Scientist: The target is a Hedgehog/Intein (Hint) domain-containing protein from Paracoccaceae: MDIQSILEQVGTAPKAPTPSEDVSEEINWTLPGFGPMTRISTSFGDVHAQVLRERDMVRTASGNLKPVLWVDRVKLDQGFMRKAPNATAILIRAGALGNGLPKADVIVSPEQEISFGRQGLTSDFHKAKSLLGRPGVVRKPEEIMTYTRFHCGEPVSVKVEGIWARVSR

The starting design is an 87-residue minibinder: RYRVRSIDDDDGDRRTIVLLLQREDEDGDRVVLGHNEHRAPRDADVDVTLRVYDDDYNPIDAYEYTLDPDDEGDLDEFVRLVNEALQ

The predicted pose of the binder on its target:
């Protein structure tokens, strides 16, 4: 019994799609993440997201260090980003959020939740895309973008260039 | 060569399911070819669709399924079956 027959029996029908009738259909990107050169505050200092690893201890808004329990990296090439233009990264230039924050340029997924409030409270978070229109917050097209995603087993706000980024399972 | 994986998130109110179609490139990195998101109230059935794309990002197939919130593990089984079909 092949997998195709099983999927069809349970109401899942794998078949070749009809040739696309709307070549302008876009893929809608919804995952958060950090660009490779964005620095995460850890017990060992600021480290680039591309080298963050499990067991690294990240600084959180609670004042405690929390271990990274899971890390994933997803690579988007230019072909994919033409089909999913909302996957294009957001650059937040140093100082763009006021009070000298962020302390350095930050590159994140448009879906990444950030806060530039003092305490990183849950109600203070915005998706990075919602900050477009502010001076110094722009789309940053790249030929290749690799987003790093991680979590600490529970929802936490991690320190990133003096601002907060929400990560959760 | 192609693999699907899922992200299943539940914020207490709504369930969000993301299906990623990926391939491994020459460096061993997982390159995203497709992304499908589905959201529903946590107690409702979720109709999921996975679109399959070739290396030029042309659609070549699709898989559809209805997840039952009372059937734990049906998402994992769907993903497993699709991955077997993609081999």
């Amino acid at each position: 019994m092949d997998i195709q027959s099983i999927l069809e029996q349970v109401g899942t029908a794998p078949k070749a799609p009809t040739p696309s009738e709307d070549v302008s259909e876009e893929i809608n990107w919804t995952l958060p993440g950090f660009g490779p050169m964005t620095r995460i505050s850890t017990s060992f200092g600021d480290v680039h997201a591309q080298v963050l690893r499990e067991r690294d201890m990240v600084r959180t808004a609670s004042g405690n260090l929390k271990p990274v329990l899971w890390v994933d990296r997803v690579k988007l090439d230019q072909g994919f980003m033409r089909k999913a233009p909302n996957a294009t990264a957001i650059l937040i230039r140093a100082g763009a959020l006021g009070n000298g924050l962020p302390k350095a340029d930050v590159i994140v997924s448009p879906e990444q939740e950030i806060s530039f409030g003092r305490q990183g409270l849950t109600s203070d978070f915005h998706k990075a895309k919602s900050l477009l229109g502010r001076p110094g917050v722009v789309r940053k097209p790249e030929e290749i973008m690799t987003y790093t995603r991680f979590h600490c087993g529970e929802p936490v706000s991690v320190k990133v260039e003096g601002i907060w980024a929400r990560v959760s399972r | 060569r192609y693999r699907v994986r899922s992200i299943d998130d539940d914020d207490g109110d709504r369930r969000t399911i993301v299906l990623l179609l990926q391939r491994e490139d020459e460096d061993g990195d997982r390159v995203v070819l497709g992304h499908n998101e589905h959201r529903a109230p946590r107690d409702a059935d979720v109709d999921v669709t996975l679109r399959v794309y070739d290396d030029d990002y042309n659609p070549i197939d699709a898989y559809e399924y209805t997840l039952d919130p009372d059937d734990e593990g049906d998402l994992d089984e769907f993903v497993r079956l699709v991955n077997e079909a993609l081999q």

Where do they meet?

Colleague: The binder's third strand pairs with a target strand, joining the backbone of binder Val32 to target Lys75. Binder Ile7, Val18, Leu20 and His35 gather around target loop residue Leu31, while binder Tyr57 rests against the target helix carrying Phe80 and Lys83. The binder's fifth strand and helix meet the target's N-terminal stretch. All structures and outcomes here are computed predictions, untested by experiment.

Scientist: What happens with Asp29Tyr and Ala62Asp in the binder?

Colleague: Predicted binding is much weaker. Binder Asp29, in the third strand, forms a salt bridge with target Lys75, which tyrosine cannot replace. Binder Ala62, in the fifth, shares a backbone hydrogen bond with target Lys15. The variant cannot be placed reliably, so neither substitution can be singled out. The starting design remains the current lead.

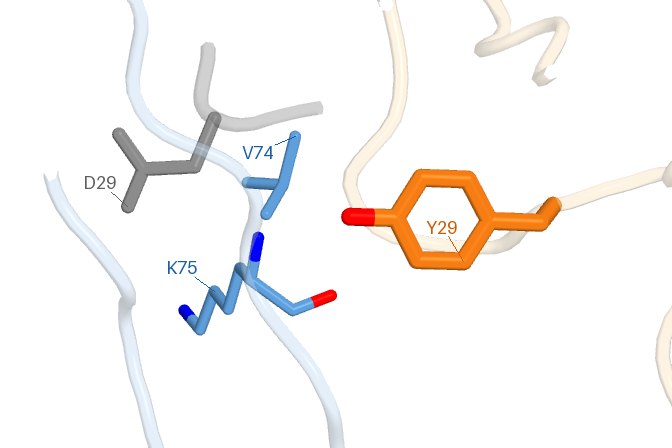
Asp29Tyr is overlaid on the earlier design's pose near target Val74 and Lys75, with the old side chain gray, the new one orange and target residues blue. Only one of the repeated predictions is pictured each time, with dashes for its possible hydrogen bonds; some don't hold up in repeat predictions, and the text doesn't count them.

Scientist: How about Gln22Ile with Val31Glu?

Colleague: That variant is predicted to bind far worse. In the current lead, second-strand Gln22 grazes target Val74, and third-strand Val31 lies against target Lys75. Glutamate favors strands less than valine and might disturb the pairing, but there is no dependable arrangement of the variant to inspect.

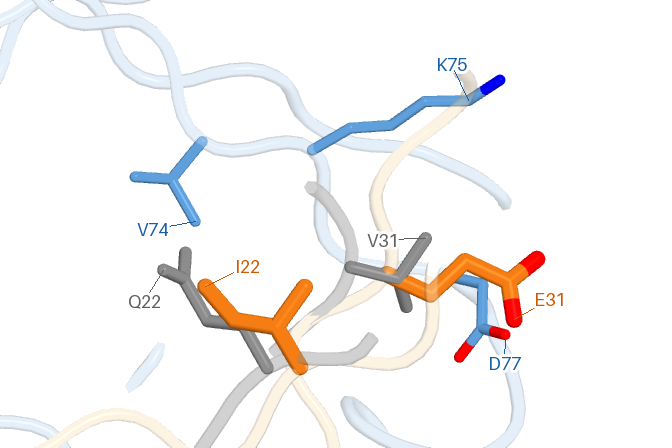
Val31Glu and Gln22Ile appear with target Val74, Lys75 and Asp77.

Scientist: And Val31Glu alongside Leu20Arg?

Colleague: The predicted effect is again strongly negative, with no trustworthy placement. Binder Leu20, in the second strand, normally meets target Leu31, a hydrophobic partner that probably suits arginine poorly. Val31Glu is a shared suspect in these two variants, though neither isolates it.

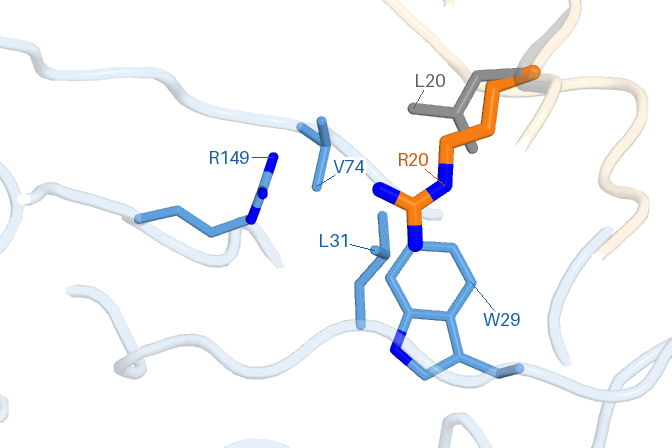
Leu20Arg is overlaid on the earlier design's pose beside target Trp29, Leu31, Val74 and Arg149.

Scientist: What does Arg30Glu do alone?

Colleague: It is predicted to be harmless, and is not kept. This third-strand position gives up its salt bridge to target Asp72 and its backbone hydrogen bond to target Lys75, suggesting that neither is essential.

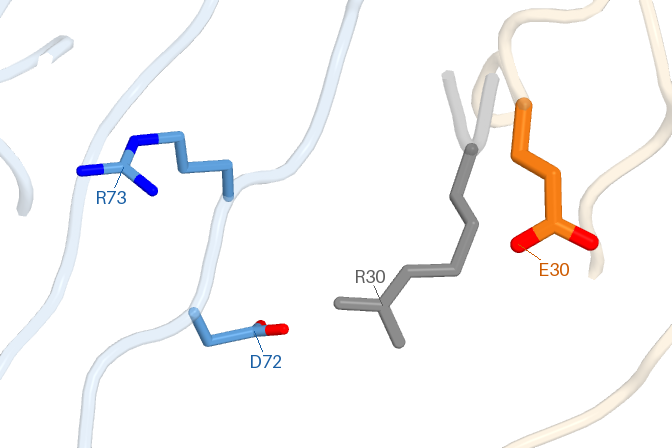
Arg30Glu is shown with target Asp72 and Arg73.

Scientist: And Asp61Glu?

Colleague: Predicted binding is about the same, so the current lead stands. Fifth-strand Asp61 hydrogen-bonds to the backbone of target Lys15, whereas the longer glutamate only skims target Lys15 through Pro17. A new contact between binder Pro59 and target Asp22 may compensate.

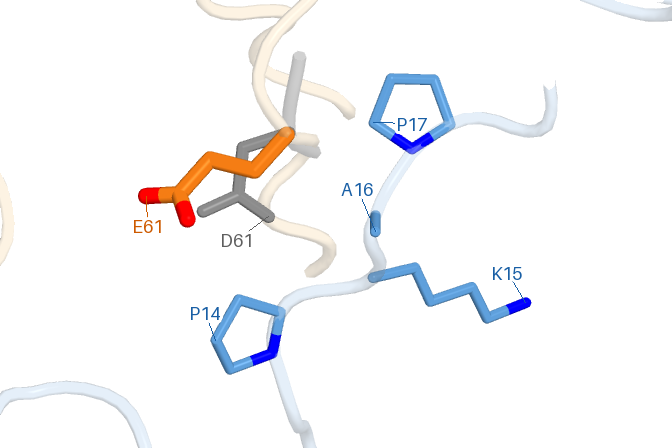
Asp61Glu sits beside target Pro14, Lys15, Ala16 and Pro17.

Scientist: How do Leu20Glu and Val32Tyr fare together?

Colleague: They are predicted to destabilize the complex and are dropped. Binder Tyr32 keeps the strand pairing and reaches target Trp29, Leu31 and Val74. Binder Glu20 forms a salt bridge with target Arg149 but approaches the similarly charged target Asp72. Binder positions 7, 18 and 20 all lose their hold on target Leu31, so repulsion and lost packing may outweigh the gains.

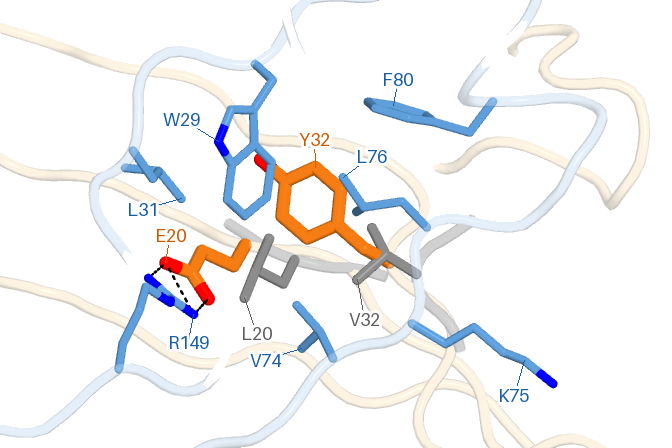
Val32Tyr and Leu20Glu appear among target Trp29, Leu31, Val74, Phe80 and Arg149.

Scientist: What about Ile7Thr?

Colleague: The predicted effect is neutral, and isoleucine stays. The smaller, more polar threonine in the first strand only brushes target Leu31 and Arg149. Apparently, close packing on target Leu31 from this position is dispensable.

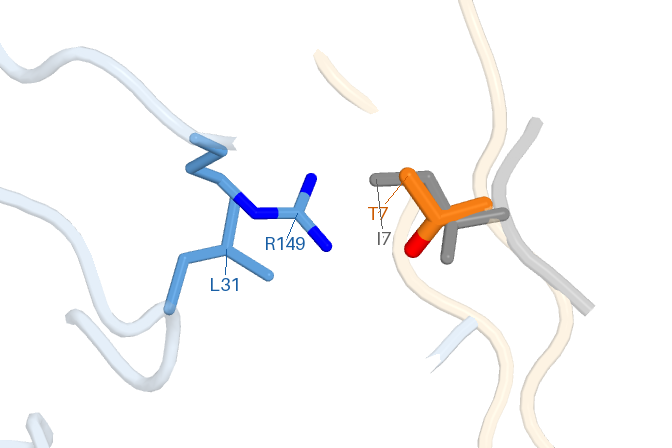
Ile7Thr is shown near target Leu31 and Arg149.

Scientist: Suppose we combine Tyr63Phe and Phe78Tyr?

Colleague: Predicted binding hardly changes, and neither is adopted. Beforehand, fifth-strand Tyr63 contacts target Leu7 and Pro14, and Phe78 in the binder's helix contacts target Thr12. The binder moves and neither replacement finds a lasting partner, which suggests these N-terminal contacts contribute little.

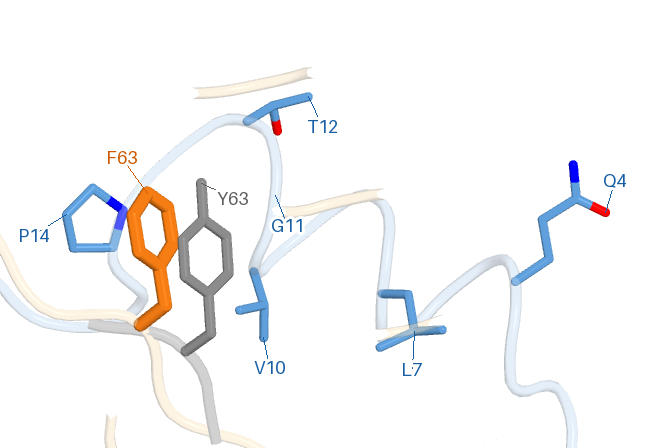
Tyr63Phe appears with target residues including Leu7, Val10, Thr12 and Pro14.

Scientist: What comes of Asp61Gly with Asp74Glu?

Colleague: This variant is predicted to bind better and becomes the current lead. Binder position 61 loses its hydrogen bond to target Lys15 and lies loosely along target Pro17 through Ser20. Position 74, in the binder's helix, has no consistent contact before or after. The binder resettles, bringing its Tyr53 against target Lys83. Glycine's flexibility might allow this, but the two contributions cannot be separated.

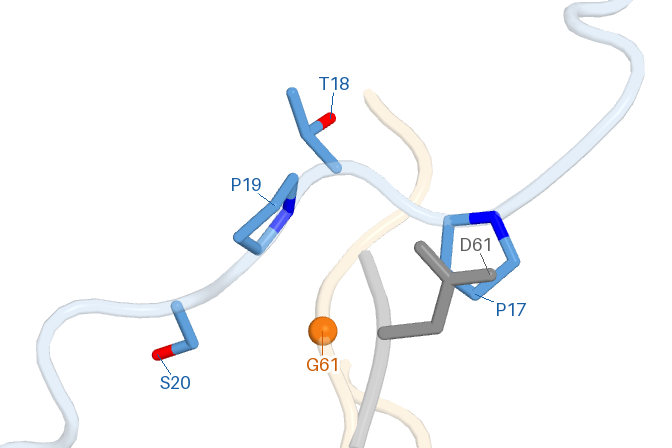
Asp61Gly is shown near target Pro17, Thr18, Pro19 and Ser20, with the old binder overlaid on the new pose.

Scientist: And adding Arg30Leu and Arg51Pro?

Colleague: Predicted binding is stronger, and both join the current lead. Binder position 30 loses its backbone hydrogen bond to target Lys75, and fourth-strand position 51 loses a salt bridge to target Glu25. As the binder repositions, its Ile7 and Leu20 leave target Leu31, Ile7 meets target Trp70, and binder Asp9 forms a salt bridge with target Arg169. Neither new residue makes much contact, so the benefit is probably indirect.

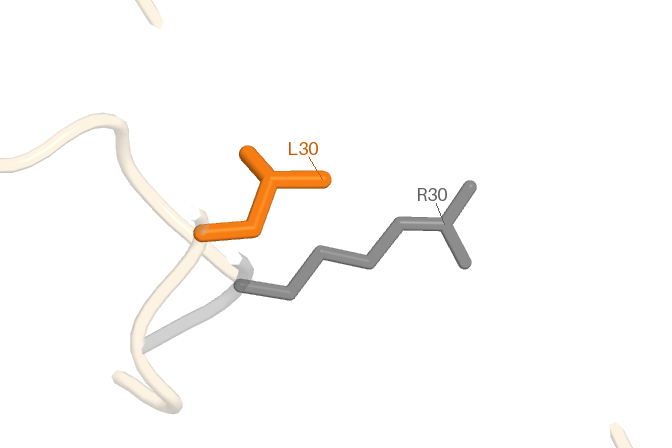
Arg30Leu is shown with no target residue close enough to draw.

Scientist: What does Gln22Glu do?

Colleague: It is predicted to be harmless, but is not carried forward. Neither side chain engages the target persistently, so the added charge presumably has little to act on.

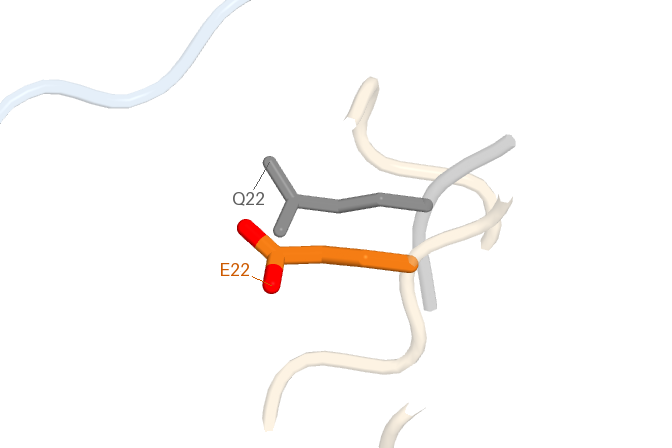
Gln22Glu appears without any target residue in drawing range.

Scientist: How about Glu64Gln with Ala85Tyr?

Colleague: Predicted binding stays about level, leaving the current lead in place. Fifth-strand position 64, previously unengaged, gains a backbone hydrogen bond with target Thr18 and touches target Ser20. In the binder's helix, Tyr85 extends alanine's contact with target Ile6 to Gln9 and Val10. The extra contacts bring no evident advantage.

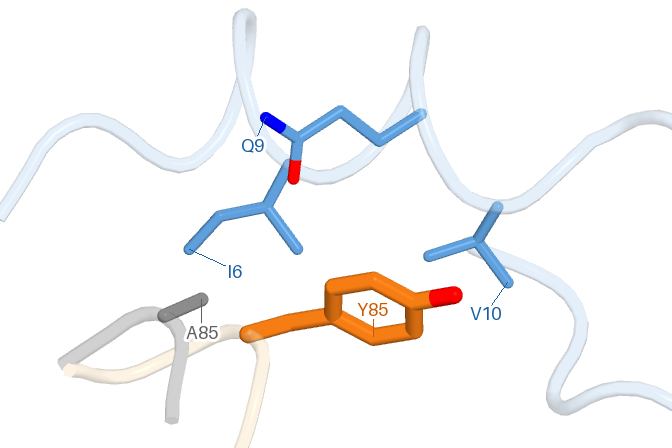
Ala85Tyr is shown beside target Ile6, Gln9 and Val10.

Scientist: And Val32Ile with Glu64Tyr?

Colleague: The pair is predicted to destabilize the complex severely. Binder Ile32 keeps the backbone bond to target Lys75 and the contact with Phe80, but trades target Leu76 for Val74. Binder Tyr64 only grazes the target's N-terminal stretch, and binder Ile7 slips from target Trp70 back to Leu31. Added bulk at either position could be displacing the binder.

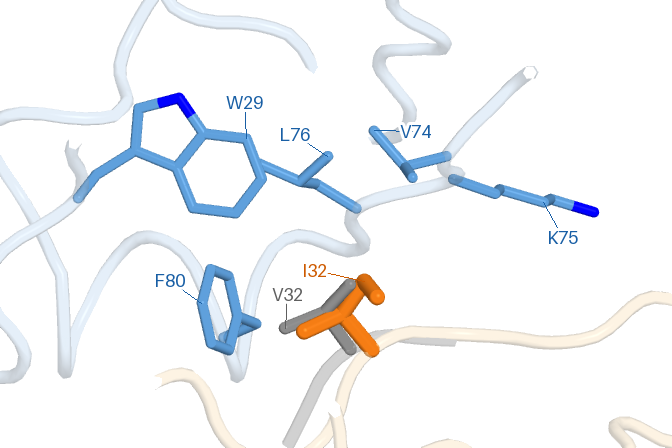
Val32Ile appears among target Trp29, Val74, Lys75, Leu76 and Phe80.

Scientist: What follows from Val52Met and Phe78Pro?

Colleague: Much weaker predicted binding. Fourth-strand position 52 exchanges packing against target Ile3 for a glancing contact with Leu7, and binder position 78 loses target Val10. The binder also lets go of target Trp70 and Arg169. Proline lacks the backbone hydrogen a helix needs and may distort it, although methionine could contribute.

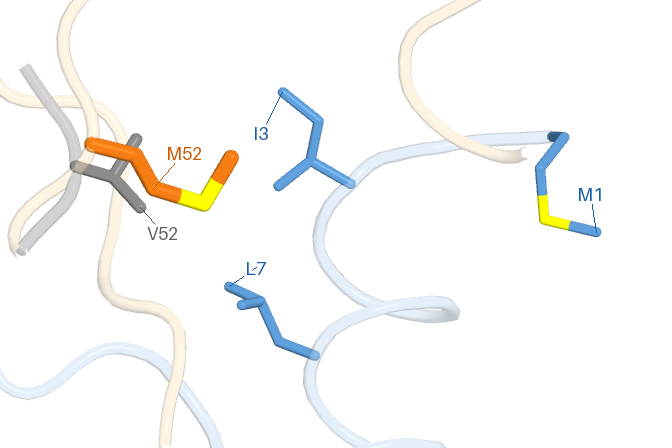
Val52Met is shown with target Met1, Ile3 and Leu7.

Scientist: What about Ala85Arg by itself?

Colleague: It is predicted to be very harmful. The alanine rests against target Ile6, whereas arginine finds no stable partner and the binder moves. Since tyrosine is tolerated here in a paired variant, charge near a hydrophobic residue seems a likelier cause than size.

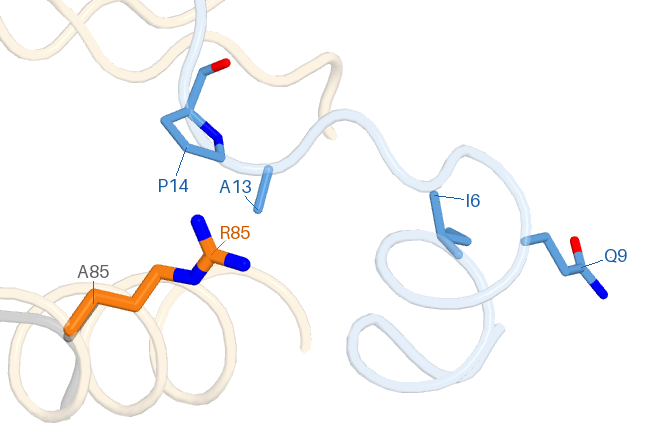
Ala85Arg appears near target Ile6, Gln9, Ala13 and Pro14.

Scientist: And Asp56Gly with Glu64Leu?

Colleague: This variant is predicted to bind far worse, so the current lead is unchanged. Binder loop position 56 loses its faint contact with target Lys83, while binder Leu64 merely skims target Gln9 and Lys15. The binder reorients, losing its packing on target Trp70 and its salt bridge to Arg169. Those losses may matter, but either substitution could cause them.

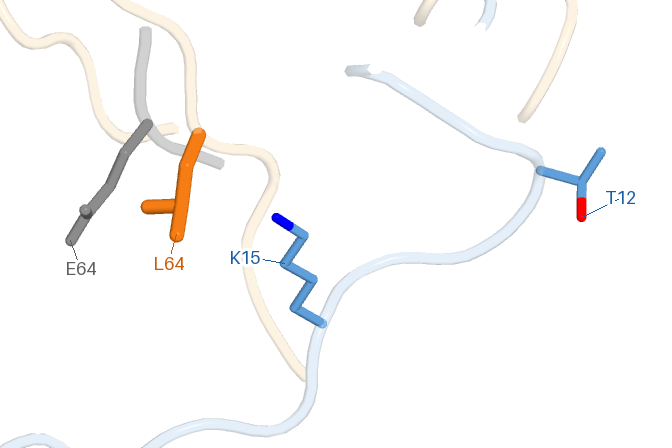
Glu64Leu is shown with target Thr12 and Lys15.

Scientist: What does Glu64Thr do alone?

Colleague: It is predicted to be helpful and is kept. Where glutamate has no regular partner, threonine lightly touches target Thr18, hardly enough to explain the gain. Elsewhere, binder Tyr53 gains target Val23, binder Tyr57 gains target Ile27, and binder His35 switches a hydrogen bond from the backbone of target Asn28 to that of Thr30. Threonine is small, polar and strand-favoring, so it may steady the fifth strand without the bulk of tyrosine or leucine.

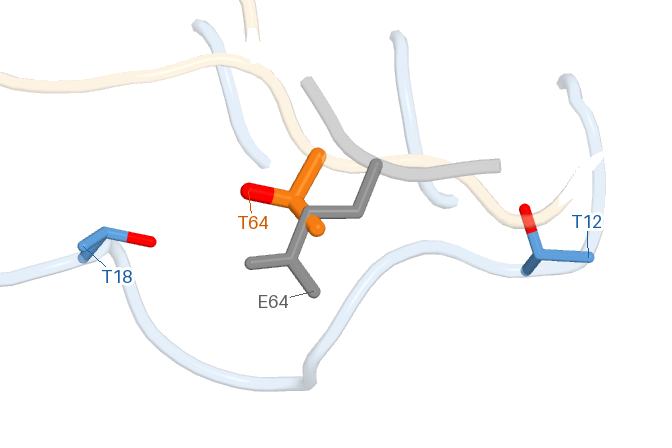
Glu64Thr appears beside target Thr12 and Thr18.

Scientist: Which design is best overall?

Colleague: The one carrying Arg30Leu, Arg51Pro, Asp61Gly, Glu64Thr and Asp74Glu. It is predicted to bind far better than the start, with a confidently modelled interface. Its sequence is: RYRVRSIDDDDGDRRTIVLLLQREDEDGDLVVLGHNEHRAPRDADVDVTLPVYDDDYNPIGAYTYTLDPDDEGELDEFVRLVNEALQ

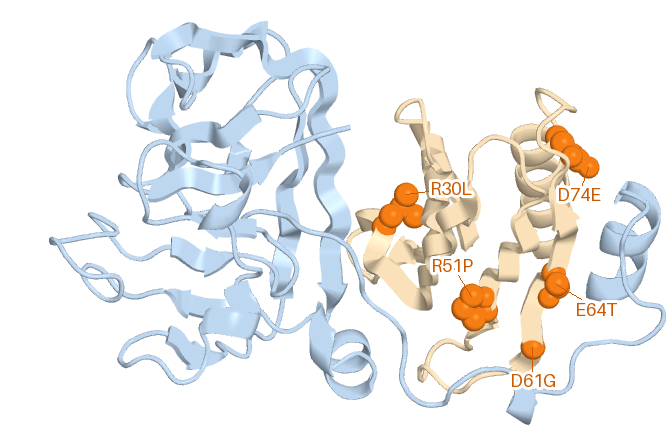
The whole final complex shows the target in pale blue and the binder in pale orange, with side chains that differ from the start as orange spheres.

Scientist: So what does this target want from a binder?

Colleague: The predictions favor a strand that pairs with target Lys75, with compact hydrophobic residues like binder Val31 and Val32, the latter against target Leu76 and Phe80. Around it they favor complementary charges: binder Asp25 and Asp29 for target Lys75, binder Arg5 and Arg23 for target Asp72 and Asp77 respectively, and binder Asp9 for target Arg169.

Binder Ile7 and Val18 supply hydrophobic partners for target Trp70 and Leu31. The binder's polar His35, Asn36 and Glu37 hydrogen-bond to the target loop at Asn28 and Thr30. Its aromatic Tyr53 and Tyr57 together cover target Val23, Ile27, Phe80 and Lys83. The retained substitutions make little contact themselves and probably help position these residues, with only threonine at 64 showing a benefit alone.

The predictions argue against arginine at binder position 85. Less certainly, because the evidence comes from pairs, they also disfavor charges at binder positions 20 and 31, losing Asp29, enlarging Val32, bulky hydrophobic residues at 64 and proline within the helix.